The target is a YdhG-like domain-containing protein from Actinomycetes.

Target sequence: MTMNRNSEVDAFMETVGHPQKEAVEYLRAVILEAEPELTEQVKWNAPSFCRDGTDRITFQLKSRDVQLIFHRGVAVKDDAATFSFEDPSGLLKWRTADRGLVTFKDLDDIKAHEEAFVGLVGRWVRA

Starting antibody Fv, numbered sequentially along each chain: VH: EVQLVESGAEVKKPGSSVKVSCKASGGSFGNYQYSWVRQAPGQGLEWMGGIVLFLGTTNYAQKFQGRVTITADRSTSTVYMELSGLRSEDTAVYYCARDPHPDYDTSENLWGRGTLVTVSS VL: QSVLTQPPSASGTPGQRVTISCSGSSSNIGGSNVYWYQQLPGTAPKLLIYRNNQRPSGVPDRFSGSKSGTSASLAISGLRSEDEADYYCATWDNRIQDFVFGGGTKLTVL

This is the structural model for those sequences.
């Protein structure tokens, strides 16, 4: 158990209807263990991970796959058009200049890419 | 002051589609979540789906999955709802709403005046 | 049939306190924030209560919300004729991944 777990998110996950629920919980734990400075809350009807008052990674639970949105929070940033972030893992699929999607099919897919994903998370939340 | 201005009433034939627009005045369009809610004559409120602009995500109610598409245009601050395969039971007032922000301390919840869509042959 | 159950009607006289119930389950009211909406005749809905018991700016403090377990309640004290409206509870249902409204309660002020 990590110091940054939130019991409100635990309660939310107990009732979530998702075909890959076990994989979602696993990936949630991986994120929280990798980055102790992250906090979590339920926002936009999903677990959302926040650093320094800004949400940076949010689950997309409507997908049948395990999906995470990597973003820079609510407000449009002044440097969005010139934002640059390198992802050598290829896990991050860009939707805009500063928002991307990471998708895993199931728990085995997460485990196969876990090391690269942990590295991606660490670089992302500091960018 | 922020307002949501919906497009005008429409009369549609069964089997066709309708696309309703919702223009948000005021700033910070991209910072919010928007929902579409309909109300058939004499009936209650029914959530159809929503869009979270800054996440780029959409969620559709199970009932409308496959028939509804919600999109947005940041350059015109407009949210759209398109409903296909129209039937007479789709006759309703269609509301757009700006959902309360998750941090809710000072968030407003805004609704458009509603767009009547009538489906008749 | 609605996932959230409200009485179809309620009534009171001016100055009285009226409560409107909303019954759900662990996957909705039990684990998600409850919202209440007022709909005056011929108008769009208006948010009265968010996050179970919070009032937006401009909503009088005679409107209050609460929840316990899988049920929620809207209370209206000091009832006024202008409170005659339809009232809806709403919440996220985490199992089906939908936002859901109750069936609505028509409040009559006698």
């Amino acid at each position: 158990m990590t110091m940054n777990r939130n019991s409100e998110v635990d309660a939310f996950m107990e009732t979530v209807g998702h075909p890959q629920k076990e994989a979602v919980e696993y990936l949630r734990a991986v994120i929280l263990e990798a980055e102790p400075e992250l906090t979590e809350q339920v926002k936009w009807n999903a677990p959302s991970f926040c650093r320094d008052g800004t949400d940076r990674i949010t689950f997309q639970l409507k997908s049948r796959d395990v999906q995470l949105i990597f973003h820079r929070g609510v407000a449009v940033k002044d440097d969005a058009a010139t934002f640059s972030f390198e992802d050598p893992s290829g896990l991050l699929k860009w939707r805009t200049a500063d928002r991307g999607l990471v998708t895993f099919k199931d728990l085995d897919d997460i485990k196969a890419h876990e090391e690269a994903f942990v590295g991606l998370v660490g670089r992302w939340v500091r960018a | 002051e922020v307002q949501l201005v919906e497009s005008g009433a429409e009369v549609k034939k069964p089997g066709s589609s309708v696309k309703v627009s919702c223009k948000a005045s005021g700033g910070s369009f991209g910072n919010y979540q928007y929902s579409w809610v309909r109300q058939a004559p004499g009936q209650g409120l029914e959530w159809m789906g929503g869009i979270v602009l800054f996440l780029g995500t959409t969620n559709y109610a199970q009932k409308f999955q496959g028939r509804v598409t919600i999109t947005a245009d940041r350059s015109t601050s407009t949210v759209y709802m398109e409903l296909s395969g129209l039937r007479s039971e789709d006759t309703a007032v269609y509301y757009c709403a700006r959902d309360p922000h998750p941090d809710y301390d000072t968030s407003e919840n805004l609704w458009g005046r509603g767009t009547l869509v009538t489906v008749s042959s | 049939q609605s996932v959230l159950t409200q009485p179809p009607s309620a009534s009171g006289t001016p100055g009285q306190r009226v409560t409107i119930s909303c019954s759900g389950s662990s996957s909705n009211i039990g684990g998600s924030n409850v919202y209440w909406y007022q709909q005056l005749p011929g108008t769009a809905p208006k948010l009265l209560i968010y996050r179970n018991n919070q009032r937006p700016s401009g909503v009088p403090d005679r409107f209050s919300g609460s929840k316990s377990g899988t049920s929620a309640s809207l209370a209206i004290s000091g009832l006024r004729s202008e409170d005659e409206a339809d009232y809806y509870c709403a919440t996220w249902d985490n199992r089906i991944q939908d936002f859901v409204f109750g069936g609505g309660t028509k409040l009559t002020v006698l």

All structures and binding changes here are computed predictions, not experimental observations.

## Mutant 1

Do VH Leu53Tyr, Leu55Phe and Gly56Leu, with VL Asp98Tyr, hurt or help binding?

Result: They hurt predicted binding badly. In the starting design, VH Leu55 in CDR-H2 nestles against the target's Trp44, Thr58, Ile69 and His71, while VL Asp98 forms a salt bridge with target Lys62. The mutant has no reliable docked position. Larger side chains may crowd the site around Leu55, but the mutations cannot be judged separately.

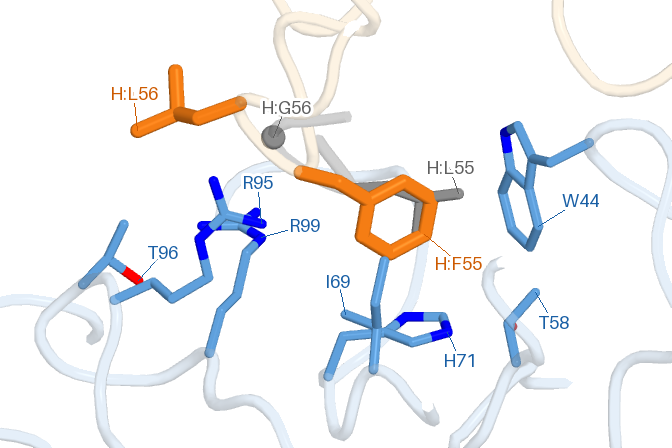
VH Leu55Phe and Gly56Leu near target Trp44, Ile69, His71 and Arg99, with old side chains gray, new ones orange and target residues blue. In every panel, a dashed line is a polar contact in that particular model; the discussion ignores those that don't recur across predictions.

## Mutant 2

How would VH Asn31Gly and Gln33Glu, with VL Asn33Ser, change the starting design's interaction with the target?

Result: They would weaken it greatly, the model predicts. VH Asn31 in CDR-H1 rests against target Val74, which glycine, lacking a side chain, only grazes. VH Leu55 also loses target Thr58. Position 33 has little target contact in either chain, so these modest changes don't fully explain the drop.

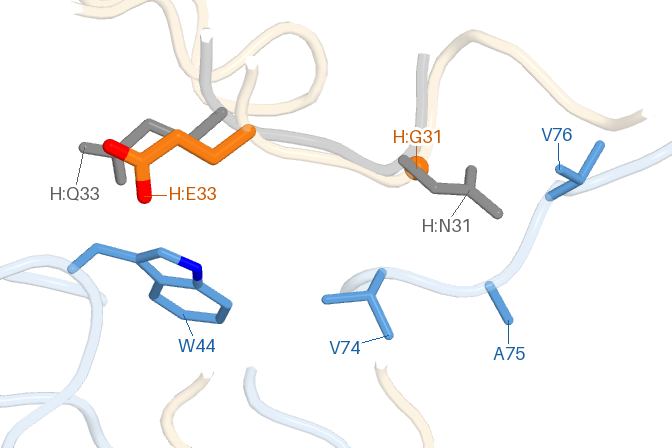
VH Asn31Gly and Gln33Glu beside target Trp44 and Val74.

## Mutant 3

Is it worth giving the starting design VH Gln33Glu and Ser107Tyr, plus VL Asn94Thr?

Result: Probably not; predicted binding falls sharply. VL Asn94 in CDR-L3 lies against the target's Phe12, Thr15 and Val16, and hydrogen-bonds to Thr15 and the backbones of Phe12 and Gly17. The original VH residues contribute little direct contact. With no dependable model of the new complex, it is unclear which mutation does the damage.

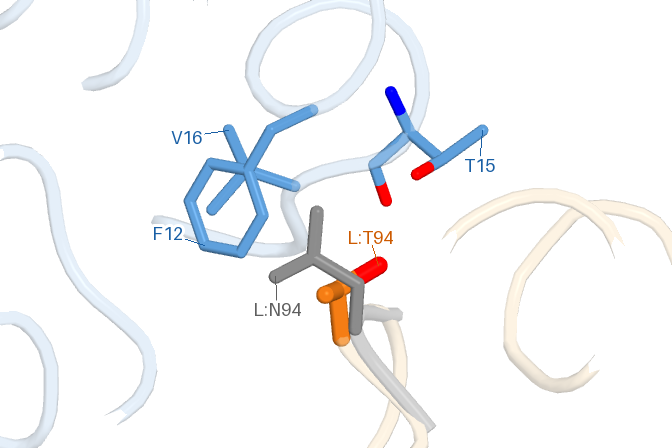
VL Asn94Thr laid onto the earlier pose, by target Phe12, Thr15 and Val16.

## Mutant 4

Might VH Leu55Gln with VL Trp92Gly, Asn94Tyr and Asp98Trp bind more poorly than the starting design?

Result: Yes, much poorer binding is expected, and no convincing complex emerges. Glutamine puts a polar group into VH Leu55's largely hydrophobic site, and glycine removes the VL ring that leans on target Asn45. Bulky aromatics replace VL Asn94 and Asp98, both of which make polar contacts. Any of these could matter.

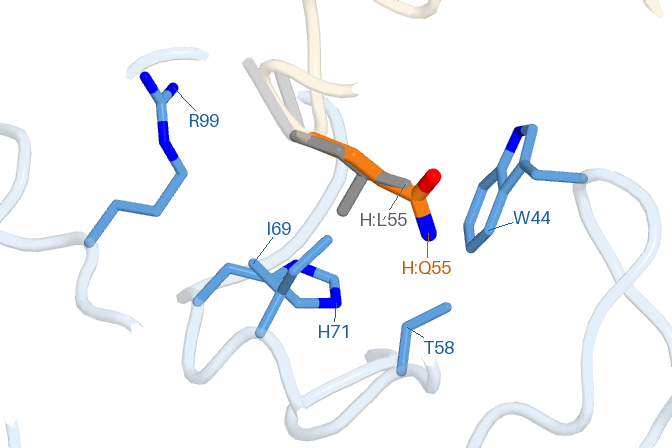
VH Leu55Gln laid onto the earlier pose, among target Trp44, Thr58, Ile69 and His71.

## Mutant 5

Do VH His101Phe and Pro102Ile, with VL Trp92Ile and Asp98Glu, make the starting design less effective at binding?

Result: Yes, far less effective in the prediction. VH Pro102 in CDR-H3 sits against target Lys43 and Trp44, but isoleucine makes no lasting contact, and neighboring VH Asp103 loses its salt bridge to Lys43. Proline's rigidity may help hold this loop in place. VL Ile92 still reaches target Asn45, while VL Glu98 fails to keep the bridge to target Lys62.

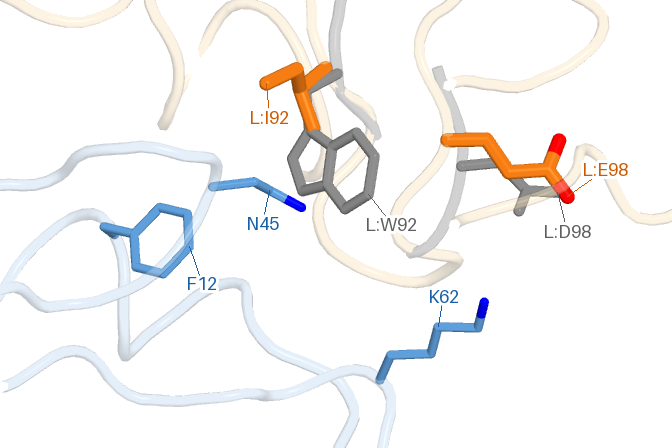
VL Trp92Ile and Asp98Glu with target Phe12, Asn45 and Lys62.

## Mutant 6

Do VH Gly30Arg and VL Ser26Ile and Asp98Ser hurt or help the starting design?

Result: They hurt, with a large predicted loss of binding. The antibody shifts on the target, and none of the new side chains finds a steady partner. Target Lys62 loses its salt bridge to VL Asp98 and its contacts with VH Asn59 and Tyr60. Releasing this lysine may be either a cause or a consequence of the shift.

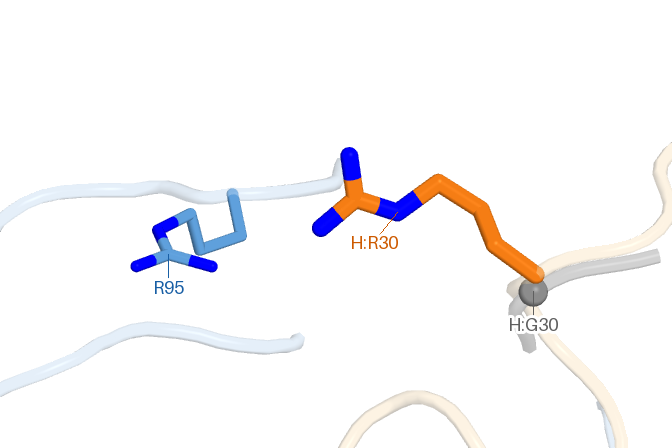
VH Gly30Arg near target Arg95, with the old binder laid onto the new pose.

## Mutant 7

How would VH Asn31Val and Gly56Phe, with VL Arg95Glu and Gln97Arg, change the starting design's interaction?

Result: They would weaken it, according to the model. VH Val31 keeps the contact with target Val74, and VH Phe56 reaches target Arg95 and Thr96. VL Arg97 trades a backbone hydrogen bond to target Lys62 for a bond to the target's Asn45 backbone and contact with Leu61.

However, VH Val52, VH Leu55 and VL Asn94 lose their packing against target Trp44, Thr58 and Thr15, respectively. The new contacts apparently don't make up for a looser fit elsewhere.

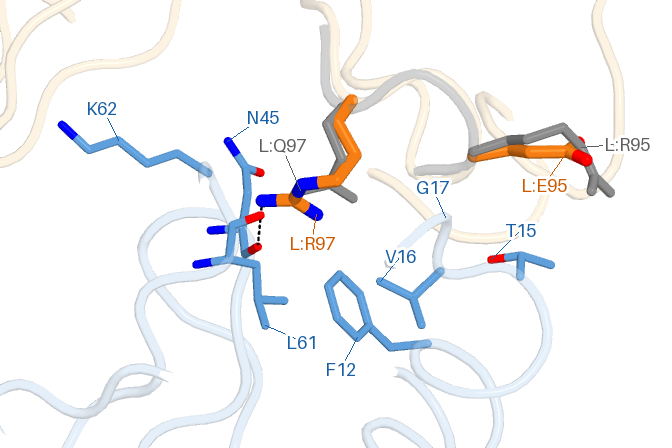
VL Gln97Arg and Arg95Glu near target Thr15, Asn45, Leu61 and Lys62.

## Mutant 8

Are VH Leu55Lys and Thr58Val, plus VL Asn94His, worth adding to the starting design?

Result: Probably not; a steep fall in binding is predicted, with no trustworthy binding mode. Lysine brings a positive charge to the site beside target Trp44 and Ile69, close to target Arg99, which is plausibly costly. Histidine may also fit poorly into VL Asn94's hydrogen-bond network.

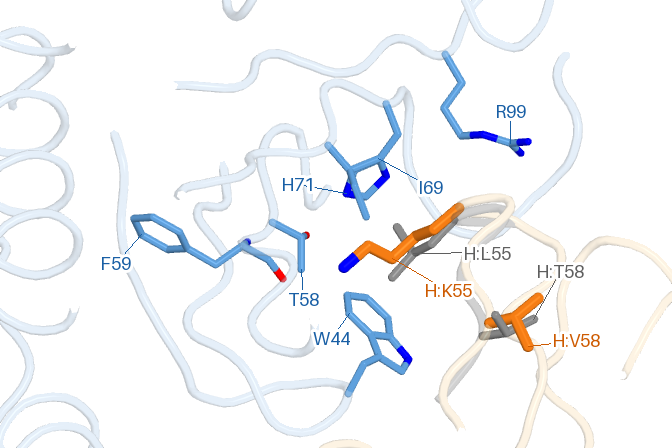
VH Leu55Lys and Thr58Val laid onto the earlier pose, near target Trp44, Ile69 and Arg99.

## Mutant 9

Might VH Thr57Ser with VL Ser27Asp and Asn94Ala bind more poorly than the starting design?

Result: Yes, it is expected to bind far more poorly, and the model cannot place it with confidence. Alanine's side chain cannot hydrogen-bond as VL Asn94's does, and serine trims a methyl group from VH Thr57, which touches target Gln60. Both are plausible costs, whereas VL Ser27 merely brushes target Thr15.

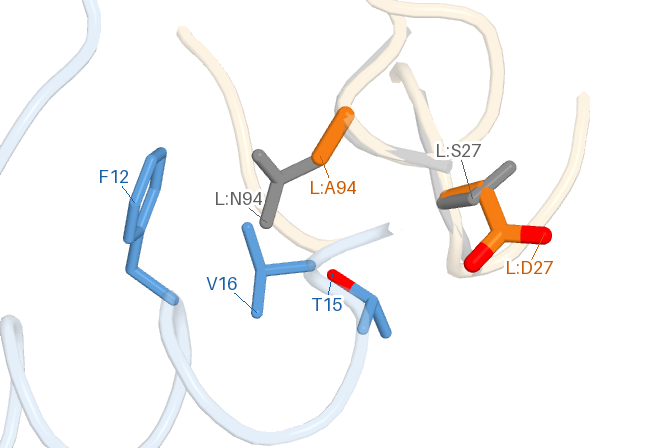
VL Asn94Ala and Ser27Asp laid onto the earlier pose, by target Phe12, Thr15 and Val16.

## Mutant 10

Do VH Asn31Glu and VL Arg95Gln and Asp98Glu make the starting design less effective at binding?

Result: No, they are predicted to make it more effective. VH Glu31 still rests on target Val74, and VL Gln95 skims the target's Thr15 to Gly17 stretch. VL Glu98 only grazes target Lys62, so the original salt bridge appears dispensable. The contacts don't explain the gain. All three mutations carry forward in the best design so far.

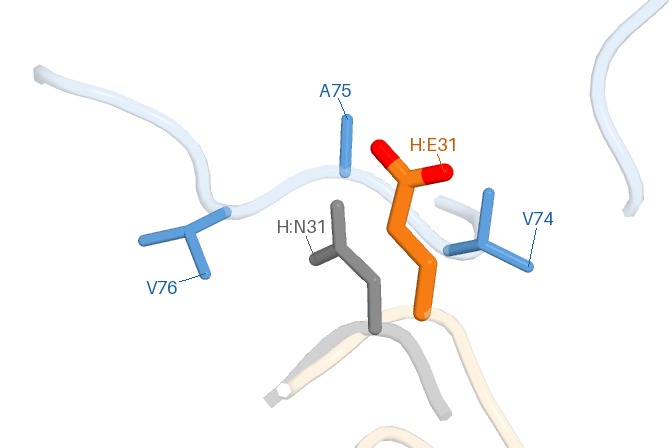
VH Asn31Glu beside target Val74, Ala75 and Val76.

## Mutant 11

Do VH Gln33Tyr, Phe54Trp and Gly56Thr hurt or help the best design so far?

Result: They hurt predicted binding severely, leaving no credible complex. In mutant 10, VH Phe54 fits against the target's Trp44, His71, Gly73 and Val74, with its backbone hydrogen-bonded to target Arg99. Tryptophan may be too large here, though replacing the flexible VH Gly56 could also distort the loop.

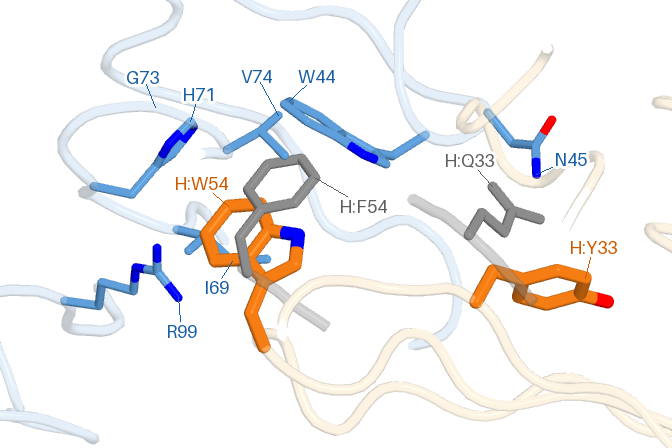
VH Phe54Trp and Gln33Tyr among target Trp44, Asn45, His71 and Val74.

## Mutant 12

How would VH Glu31Ser and Phe54Tyr, with VL Asn94Tyr, change mutant 10's interaction with the target?

Result: They would weaken it drastically in the model, which finds no reliable placement. Serine shortens the VH side chain lying on target Val74, and VH Tyr54 adds a hydroxyl to a largely nonpolar contact. VL Tyr94, also present in mutant 4, may be too bulky beside target Phe12 and Thr15.

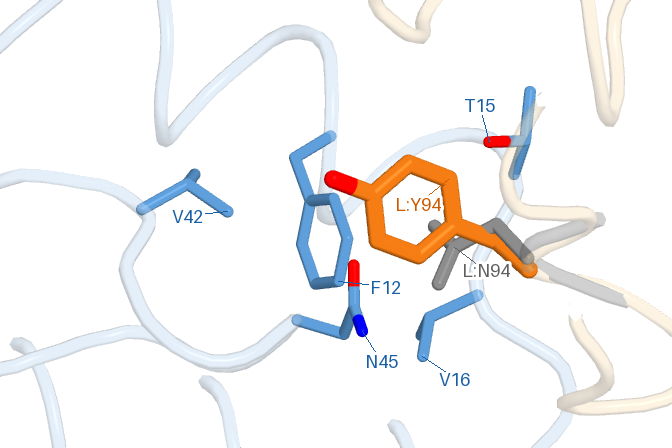
VL Asn94Tyr laid onto the earlier pose, near target Phe12, Thr15 and Val16.

## Mutant 13

Is it worth adding VH Leu55Phe and Asn59Glu, plus VL Gln95Asn and Ile96Tyr, to mutant 10?

Result: Probably not; predicted binding drops heavily and the docking is uncertain. VH Asn59 hydrogen-bonds to target Lys62, a contact that glutamate could in principle keep, and the original VL residues only skim the target. As in mutant 1, phenylalanine may overfill VH Leu55's site, though neither mutant tests it alone.

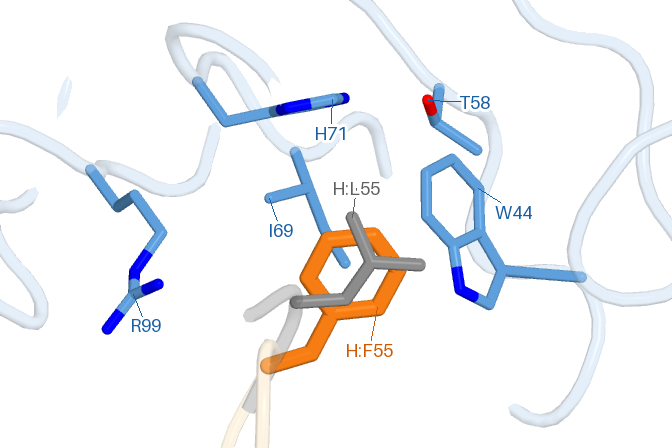
VH Leu55Phe among target Trp44, Thr58, Ile69 and His71.

## Mutant 14

Might VH Gly30Trp with VL Asn94Thr, Gln97Phe and Phe99Trp bind more poorly than mutant 10?

Result: No; it is predicted to bind better. VH Trp30 reaches target Val76, where glycine only grazed Val74. VL Phe97 gives up a backbone hydrogen bond to target Lys62 but settles against target Val16, Leu61 and Lys62. Covering these hydrophobic surfaces plausibly drives the gain, while VL Trp99 just brushes target Asn45.

VL Thr94 keeps asparagine's packing and its bonds to target Thr15 and Gly17, exchanging the bond to Phe12's backbone for one to Thr15's. Threonine is therefore workable here, which suggests that mutant 3 suffered from its other mutations or its different background. All four mutations join the best design so far.

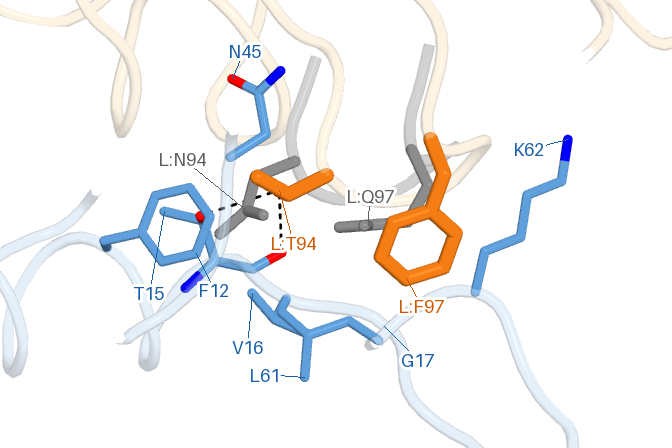
VL Asn94Thr and Gln97Phe with target Phe12, Thr15, Val16, Leu61 and Lys62.

## Mutant 15

Do VH Pro102Phe and VL Ser27Thr and Gly31Pro make mutant 14 less effective at binding?

Result: Yes, much less effective, by prediction. VH Phe102 keeps proline's contact with target Lys43 but loses Trp44, and VH Asp103's salt bridge to Lys43 breaks. VL Pro31 now meets target Thr15 and VL Glu98 pairs with target Lys62, evidently without compensating. The echo of mutant 5 suggests that proline positions CDR-H3.

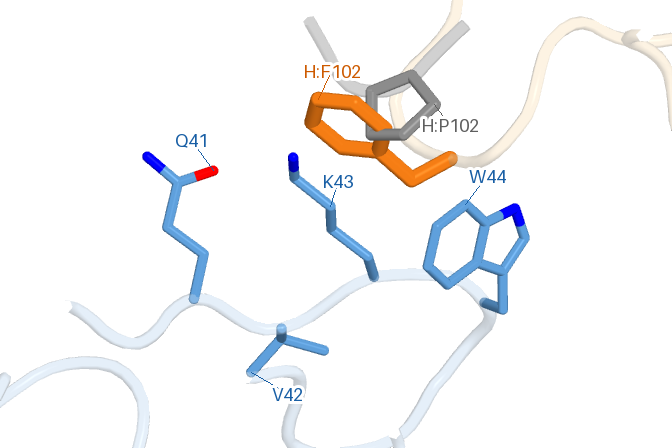
VH Pro102Phe next to target Lys43 and Trp44.

## Mutant 16

Do VH Leu53Phe, Leu55Pro and Asn59His hurt or help mutant 14?

Result: They hurt greatly in the prediction, and no dependable complex is found. Proline removes the leucine side chain that meets target Trp44, Ile69 and His71, and may bend the backbone that bonds to target Arg99. Histidine might also disturb VH Asn59's hydrogen bond to target Lys62.

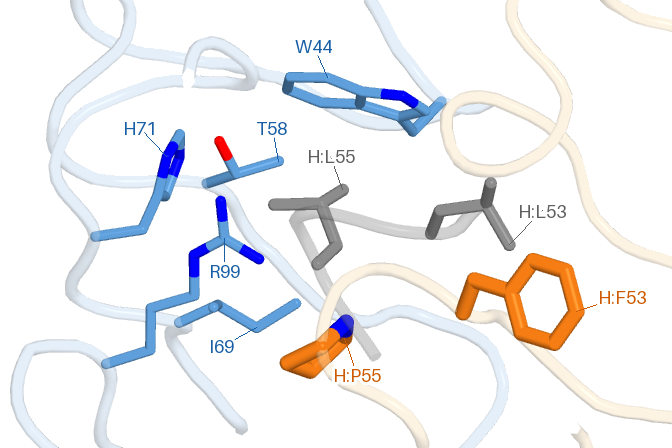
VH Leu55Pro and Leu53Phe laid onto the earlier pose, near target Trp44, Ile69, His71 and Arg99.

## What the predictions favor

The best design overall is mutant 14, with a confidently modelled interface and better predicted binding than the start. It carries VH Gly30Trp and Asn31Glu, and VL Asn94Thr, Arg95Gln, Gln97Phe, Asp98Glu and Phe99Trp.

Final sequence: VH: EVQLVESGAEVKKPGSSVKVSCKASGGSFWEYQYSWVRQAPGQGLEWMGGIVLFLGTTNYAQKFQGRVTITADRSTSTVYMELSGLRSEDTAVYYCARDPHPDYDTSENLWGRGTLVTVSS VL: QSVLTQPPSASGTPGQRVTISCSGSSSNIGGSNVYWYQQLPGTAPKLLIYRNNQRPSGVPDRFSGSKSGTSASLAISGLRSEDEADYYCATWDTQIFEWVFGGGTKLTVL

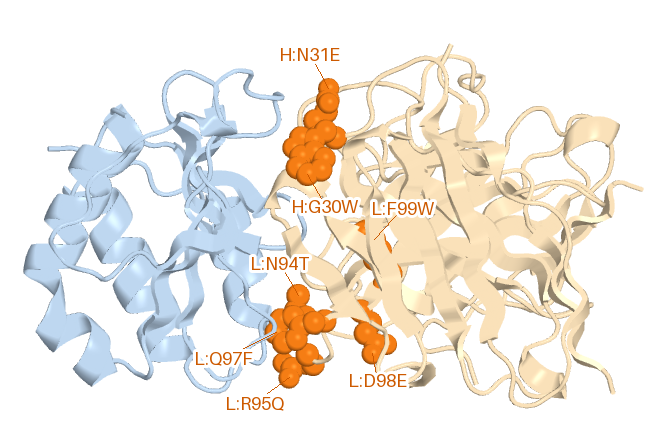
The final complex, with the target pale blue, the binder pale orange and side chains that differ from the start as orange spheres.

Because mutations always come in groups, each positional preference is an inference. The predictions favor a hydrophobic core of VH Val52, Phe54 and Leu55 around target Trp44, with the CDR-H2 backbone bonding to target Arg99. Beside it, they favor VH Pro102 and an aspartate at VH 103 paired with target Lys43.

At VL 94, a small hydrogen-bonding residue, asparagine or threonine, suits the target's Phe12 to Gly17 stretch. Aromatics look useful at VH 30, against target Val76, and at VL 97, against target Val16 and Leu61. Target Lys62 can be held by hydrogen bonds from VH Asn59 and Tyr60 without a salt bridge.

The changes to avoid are enlarging VH Phe54, replacing VH Leu55 or Pro102, and putting a ring or alanine at VL 94. Every mutant with one of these is predicted to bind far worse.